Substitutions in a minibinder against a Roseimicrobium N-acetyltransferase

The target is a RimJ/RimL family protein N-acetyltransferase from Roseimicrobium.

Target sequence: MLCAELRFCPFQEVHAEALLSWRYAPPYSMYSLQPEDQHAAIKELLRPDLHYVAVLNEDDDLIAFRCFGPDAQVPGGSYEGEALDLGGGLRPDLTGKGLGQHVIAAAMNYAMGRFSPTLFRTTVASFNQRAGKVCERLGYQVARSFVRPSDGMSFNIFLKKAQMVELVIPMKEA

Starting binder sequence: MIRVIVFRNGDTVLVVAISFDRDPETGEPVADILSAELDTKDERFDELLREAAERYERASERYRR

Here is the predicted structure of the unmutated complex.
């Protein structure tokens, strides 16, 4: 049994500072945030309408972040229709260890409770086969592909219906 | 309240137990989540599913303080 214990909570300045310090090794170095003005970047990450959310472990360490909405979209893509765009990432030292599926599954369940979406959408760079396989395992399907105009990088847009399959598990009354 | 969602991928399932609350200062949503990967072909599948739920309950009590 593989498991993850996670806490999703409001994104705060300390989390934004941590996120801006994360550095990914090649080929994932494009995911490192390197703003020229760190204070402006922190302010941007704390905008309520971008819906950044901290993902913490038992020790309250930031292990991942999620965002829900426009920052999860990529220039050059078509985002017509109603869908909730999911974005985010794991802390670099935690990547490649099977944690991603747990964080993404948790994020979808968190989003169902908060946003009541009918359709999830996520955009993944085509070279990132690891993230693409996680999306497929979680029931996403590629809907379309596109090229980002600024650098020619290819992306896939994945879709999944926001359907719950609930199991009733007997729990002790508190 | 505890909500359990199951994602299936062939012979495995990802069980997600989630407890929603709100930050008392900001009113924003806070969630405690246990996510467990289980093999549906394991002869002890039902036992492992129950164990995951019990582990979640113990972990949730630690976070409520």
């Amino acid at each position: 049994m593989l498991c993850a214990e996670l806490r999703f909570c409001p994104f705060q300045e300390v989390h934004a500072e941590a996120l801006l310090s994360w550095r990914y090794a090649p080929p994932y170095s494009m995911y490192s945030l390197q703003p020229e003005d760190q204070h402006a970047a922190i302010k941007e990450l704390l905008r309520p309408d971008l819906h950044y959310v901290a993902v913490l472990n038992e020790d309250d360490d930031l292990i991942a972040f999620r965002c829900f909405g426009p920052d999860a979209q990529v220039p050059g893509g078509s985002y017509e229709g109603e869908a909730l765009d999911l974005g985010g990432g794991l802390r670099p030292d935690l990547t490649g260890k099977g944690l991603g599926q747990h964080v993404i599954a948790a994020a979808m369940n968190y989003a169902m409770g908060r946003f009541s979406p009918t359709l999830f959408r996520t955009t993944v760079a085509s070279f990132n086969q690891r993230a693409g396989k996680v999306c497929e395992r979680l029931g996403y399907q590629v809907a379309r592909s596109f090229v980002r105009p600024s650098d020619g990088m290819s992306f896939n847009i994945f879709l999944k219906k926001a359907q719950m399959v609930e199991l009733v598990i007997p729990m002790k009354e508190a | 309240m505890i909500r359990v969602i199951v994602f299936r991928n062939g012979d495995t399932v990802l069980v997600v137990a989630i407890s929603f609350d709100r930050d008392p200062e900001t009113g924003e949503p806070v969630a405690d989540i246990l996510s467990a990967e289980l093999d549906t072909k394991d002869e002890r599948f039902d036992e492992l599913l129950r164990e995951a739920a019990e582990r979640y309950e113990r972990a949730s009590e630690r976070y409520r303080r």

All structures, and every judgment that binding rises, falls or holds, are computed rather than measured.

The first mutant combines p.Phe20His and p.Arg64Leu. In the binder, Phe20 on strand 2 rests against target Tyr110 and Gly113, while Arg64 in the helix has no lasting target contact. The predicted verdict against the starting design, our incumbent, is a loss. The mutant cannot be placed reliably on the target. Polar histidine may suit that patch less well than phenylalanine, but the two effects cannot be separated.

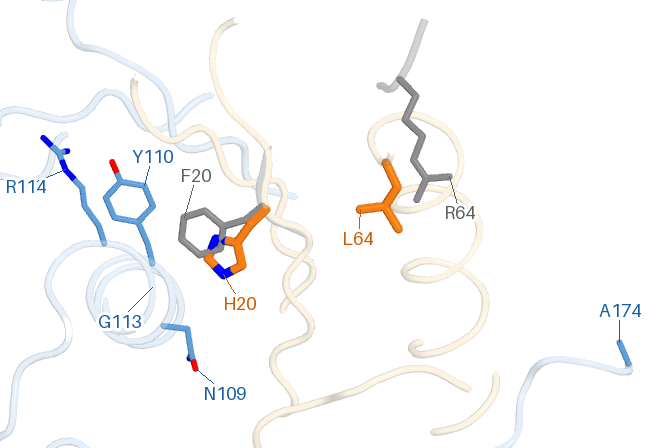
The p.Phe20His and p.Arg64Leu sites are shown with target Tyr110, Gly113 and Arg114, with old side chains gray, new ones orange and target residues blue. Only one of the repeated predictions is pictured each time, with dashes for its possible hydrogen bonds; the text goes by what most predictions agree on, which may be fewer bonds.

The substitution p.Ala31Val falls on binder strand 3, where alanine pairs its backbone with target Phe8 and touches target Tyr110. One would expect this mutant to bind more weakly than the incumbent. No dependable bound structure emerges, though a plausible reading is that the space fits a methyl group and not a branched side chain.

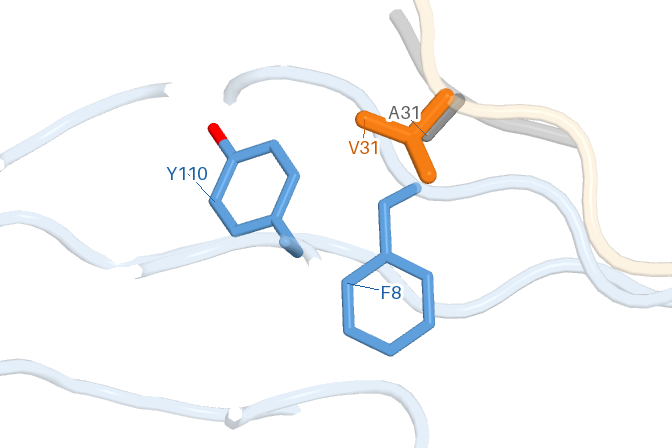
The p.Ala31Val site appears beside target Phe8 and Tyr110.

Further along that strand, p.Ser35Asp replaces a serine that pairs with the backbone of target Ala4 and nestles against target His102, hydrogen bonding to it. Judged against the incumbent, it confers diminished predicted binding. The bound arrangement is uncertain, but a larger, charged group probably fits poorly where the small hydroxyl sat.

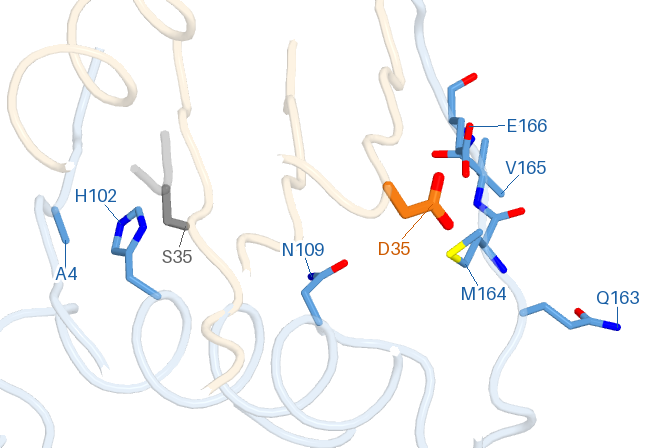
The p.Ser35Asp mutant is overlaid on the earlier pose near target Ala4 and His102.

Also on strand 3, p.Ala36Val comes with p.Glu37Pro. Binder Ala36 only grazes target Met1, Leu2, Cys3 and His102, whereas Glu37 pairs with the backbone of target Leu2 and hydrogen bonds to target Gln101. If you make both substitutions, predicted binding goes down. There is no trustworthy complex to inspect. Proline is the likelier culprit, since it lacks the amide hydrogen used in strand pairing, but it is not tested alone.

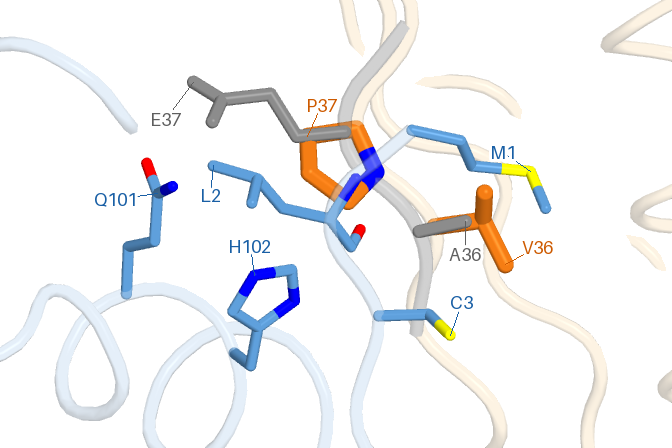
The p.Ala36Val and p.Glu37Pro mutant is overlaid on the earlier pose near target Leu2, Cys3 and Gln101.

Consider p.Ile33Tyr together with p.Ser35Asp. Binder Ile33 pairs with the backbone of target Leu6 and lies against target Phe8 and Ala106, while Ser35 engages target Ala4 and His102. Relative to the incumbent, computed affinity is lowered. Placement is again unreliable. Tyrosine might crowd the site, but the aspartate already loses alone, so this says little about position 33.

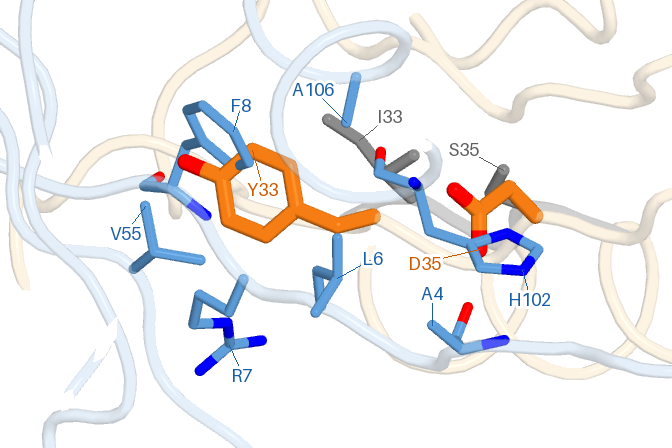
The p.Ile33Tyr and p.Ser35Asp mutant is overlaid on the earlier pose near target Phe8, His102 and Ala106.

With p.Glu37Arg, the binder residue bonded to target Leu2 and Gln101 reverses its charge. Set against the incumbent, this mutant is a weaker predicted binder. Its contacts cannot be read with confidence. Arginine may forfeit the bond to target Gln101, and could be repelled by nearby target Arg137.

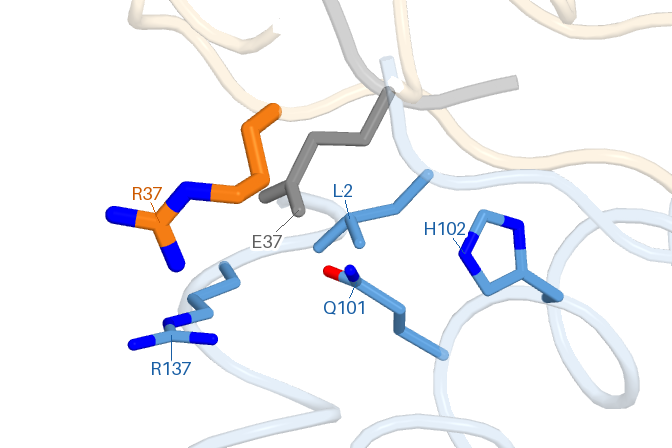
The p.Glu37Arg mutant is overlaid on the earlier pose near target Leu2, Gln101 and Arg137.

Next, p.Ala36Trp enlarges the binder alanine that brushes the target's first residues and His102. The computed verdict is neutral, so the starting design stays. Tryptophan leans on target Cys3, and binder Glu57 gains a salt bridge to target Lys172. However, binder Arg55 loses its contact with target Cys3, as does binder Pro29 with target Arg114. The gains and losses may simply cancel.

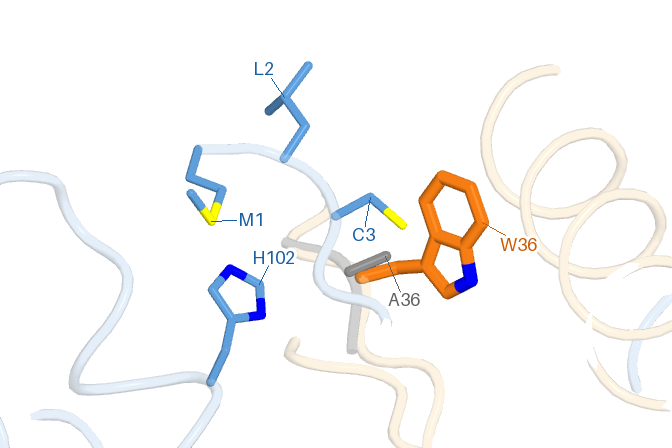
The p.Ala36Trp site is shown with target Met1, Leu2, Cys3 and His102.

Another mutant joins p.Ile33Val, facing target Phe8 and Ala106, with p.Tyr63Arg in the helix, where tyrosine touches target Arg7. One would expect it to bind more tightly than the incumbent, and both substitutions are carried forward. Binder Val33 keeps the isoleucine's contacts with less bulk. Binder Arg63 remains against target Arg7, despite their like charges, and hydrogen bonds to the backbone of target Asn57. Either an easier fit or the new bond could be responsible.

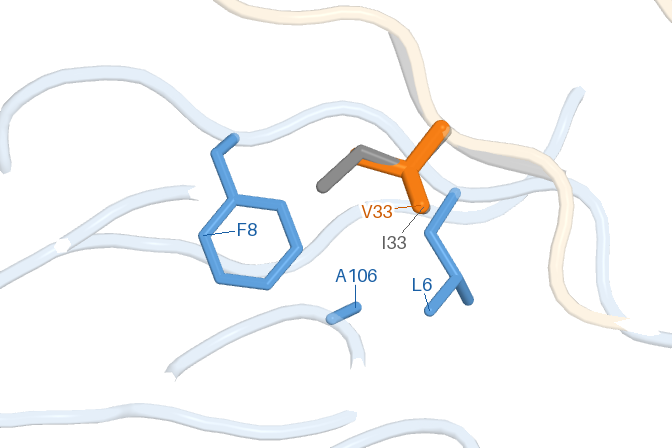
The p.Ile33Val site is shown with target Leu6, Phe8 and Ala106.

The substitution p.Asp32Thr replaces the strand 3 aspartate that forms a salt bridge with target Arg7. Judged against the new incumbent, it confers greatly diminished binding in the prediction. No reliable complex is found. Neutral threonine cannot supply the salt bridge, which may matter especially now that binder Arg63 puts another positive charge beside target Arg7.

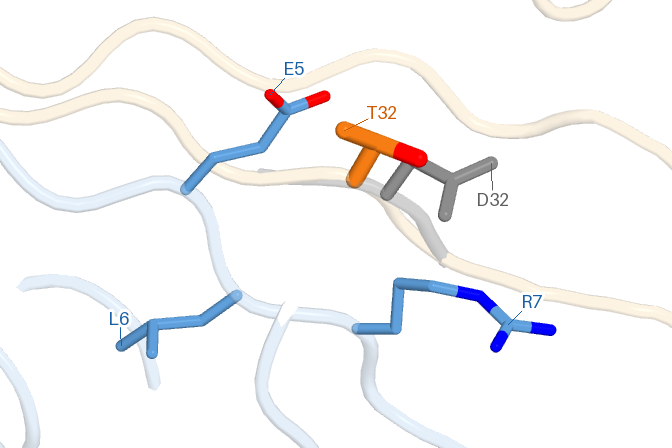
The p.Asp32Thr site appears with target Glu5, Leu6 and Arg7.

In the helix, p.Arg50Met and p.Arg63Gln each remove a positive charge lying against another. Binder Arg50 touches target Lys172, and binder Arg63 touches target Arg7 while bonding to target Asn57. If you make both, predicted binding stays about where it is, and neither is kept. Met50 has no persistent target contact, while Gln63 still meets target Arg7 but lacks the bond to Asn57. Reduced repulsion may offset the lost contacts.

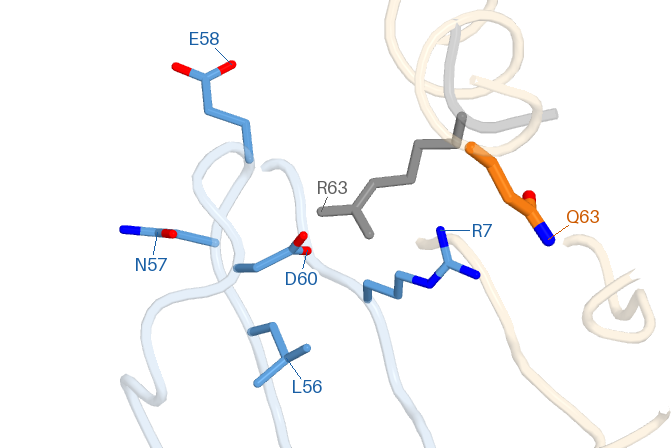
The p.Arg63Gln site is shown with target Arg7, Asn57 and Asp60.

Consider p.Arg3Asp on strand 1, where the binder's arginine forms a salt bridge with target Glu166. Modelled affinity is neither appreciably raised nor lowered, and the incumbent stands. The aspartate finds no steady partner on the target. Salt bridges evidently differ in worth, and this one may be exposed enough for water to replace it cheaply.

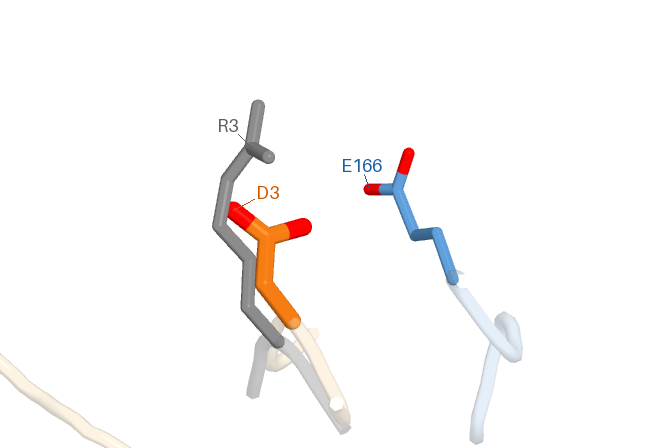
The p.Arg3Asp site appears with target Glu166.

The pair p.Leu14Gln and p.Glu37Trp spans strands 2 and 3. Binder Leu14 lies against target Gln101 and His102, and Glu37 bonds to target Leu2 and Gln101. Set against the incumbent, the mutant is predicted to be a weaker binder. Gln14 touches target Ala105 instead. Trp37 keeps the backbone pairing and rests on target Gln101 and Arg137, but the hydrogen bond to Gln101 is gone. Losing that bond could explain every result at position 37, although the polar glutamine may also cost something.

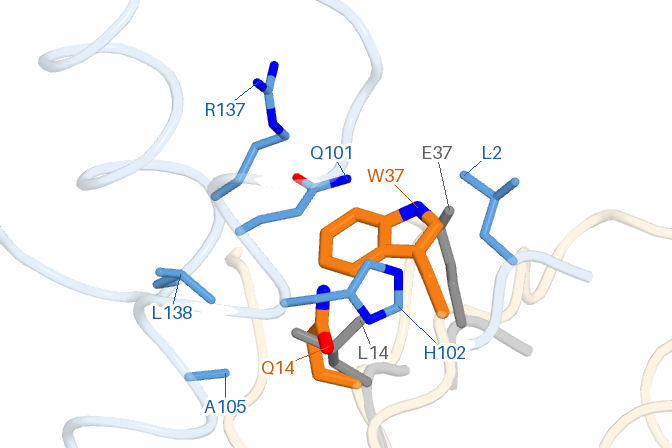
The p.Leu14Gln and p.Glu37Trp sites are shown with target Gln101, His102, Ala105 and Arg137.

On strand 1, p.Ile5Met changes a binder residue that touches target Asn109. The predicted verdict is a gain, and this mutant becomes the incumbent. Methionine keeps that contact and also meets target Met112, while binder Arg3 gains a hydrogen bond to target Asn109. A flexible, unbranched side chain probably settles more comfortably against this target helix.

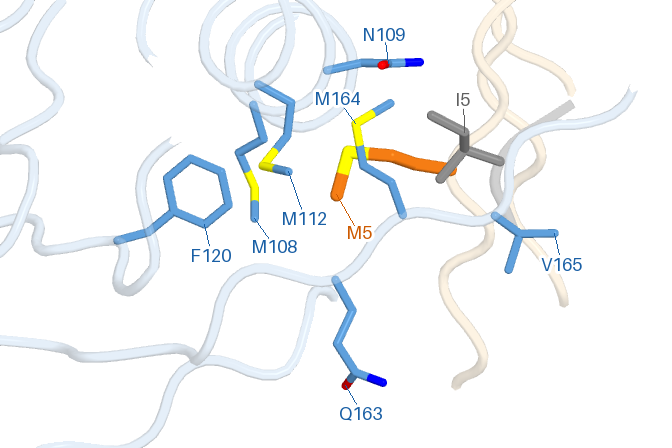
The p.Ile5Met site is shown with target Asn109, Met112 and Met164.

The substitution p.Ser60Val alters a serine in the binder's helix with no stable target contact. One would expect the mutant to bind more tightly than the incumbent, so it is carried forward. Valine has no stable target contact either, although binder Ile2 now touches target Met171. The contacts do not really explain the gain, which might come from packing within the binder.

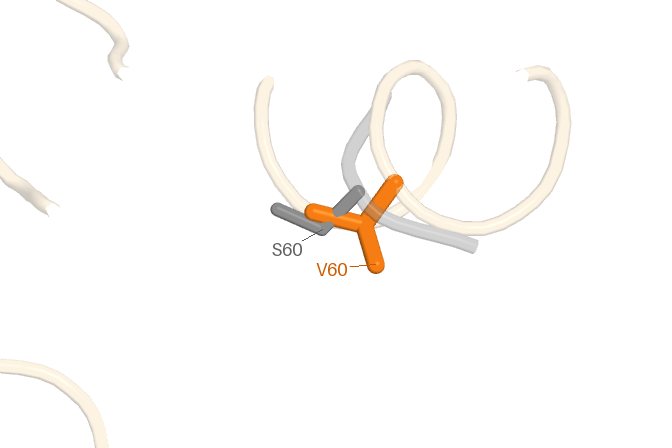
The p.Ser60Val site is shown with no target residue close enough to draw.

Now p.Met5Ile restores the earlier isoleucine, alongside p.Val16Thr on strand 2. Binder Met5 touches target Asn109, Met112 and Met164, while Val16 covers target Ala105 and Ala106 and has a backbone hydrogen bond to target Asn109. Judged against the incumbent, the pair confers diminished predicted binding. Ile5 retains methionine's partners, so any difference there probably lies in quality of fit. Thr16 adds a hydrogen bond to target Asn109 but loses target Ala106, perhaps a poor exchange for nonpolar packing. The reversion alone might also account for the loss.

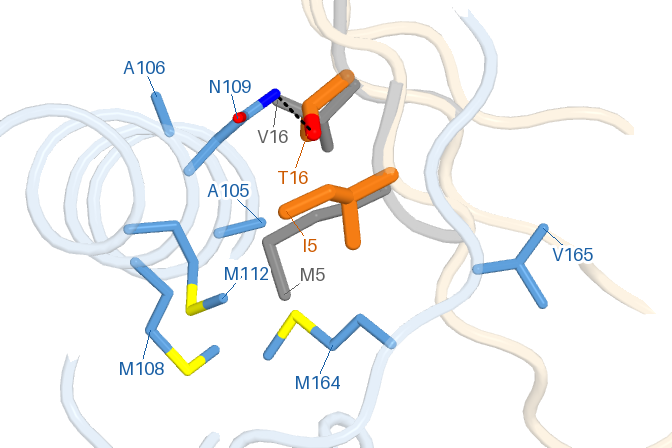
The p.Met5Ile and p.Val16Thr sites are shown with target Ala105, Ala106, Asn109 and Met112.

The substitutions p.Met1Val and p.Ile18Tyr alter the binder's first residue, which touches target Val168, and a strand 2 residue lying on target Asn109 and Tyr110. Set against the incumbent, this mutant is a weaker binder in the prediction. Val1 keeps its contact. Tyr18 hydrogen bonds to the backbone of target Asn109 but leaves target Tyr110, and binder Met5 loses target Met112. The larger ring may disturb neighboring packing, though its effect is not isolated.

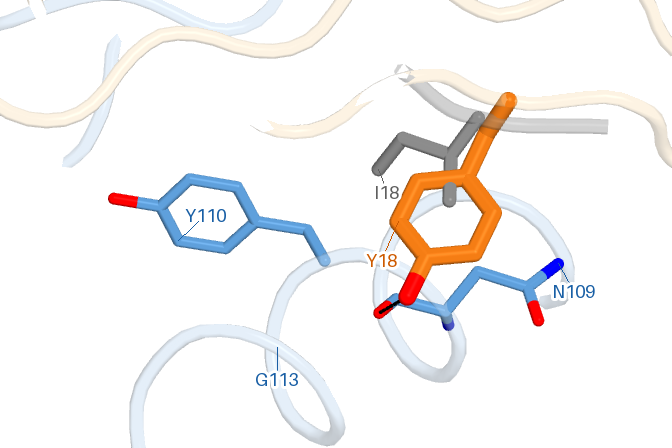
The p.Ile18Tyr site appears with target Asn109, Tyr110 and Gly113.

The best design overall carries p.Ile5Met, p.Ile33Val, p.Ser60Val and p.Tyr63Arg, and is predicted to bind far better than the starting design.

Final binder sequence: MIRVMVFRNGDTVLVVAISFDRDPETGEPVADVLSAELDTKDERFDELLREAAERYERAVERRRR

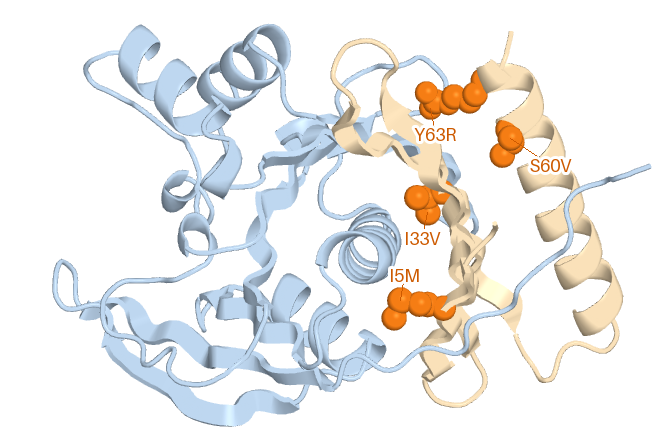
The final complex shows the target in pale blue and the binder in pale orange, with side chains that differ from the start as orange spheres.

The predictions favor a binder whose strand 3 pairs with the target's N-terminal stretch, through the backbones of binder positions 31, 33, 35 and 37. Along that strand they favor a small alanine at 31, an aspartate at 32 for target Arg7, a modest aliphatic residue at 33, serine at 35 for target His102, and glutamate at 37 for target Gln101. Against the target helix running through Ala105, Asn109 and Tyr110, they favor nonpolar binder side chains: methionine at 5 and, on evidence from paired substitutions only, Leu14, Val16, Ile18 and Phe20. In the binder's helix, valine is preferred at 60. Binder Arg63 reaches target Asn57 and Asp60 in the final model, although a mutant with glutamine there fares about as well.

Binder positions 3, 36 and 50 appear more forgiving. The predictions argue most strongly against removing the negative charge at 32. They also disfavor branching at 31, aspartate at 35, replacing Glu37, and, more tentatively, trading nonpolar packing on strand 2 for a new hydrogen bond.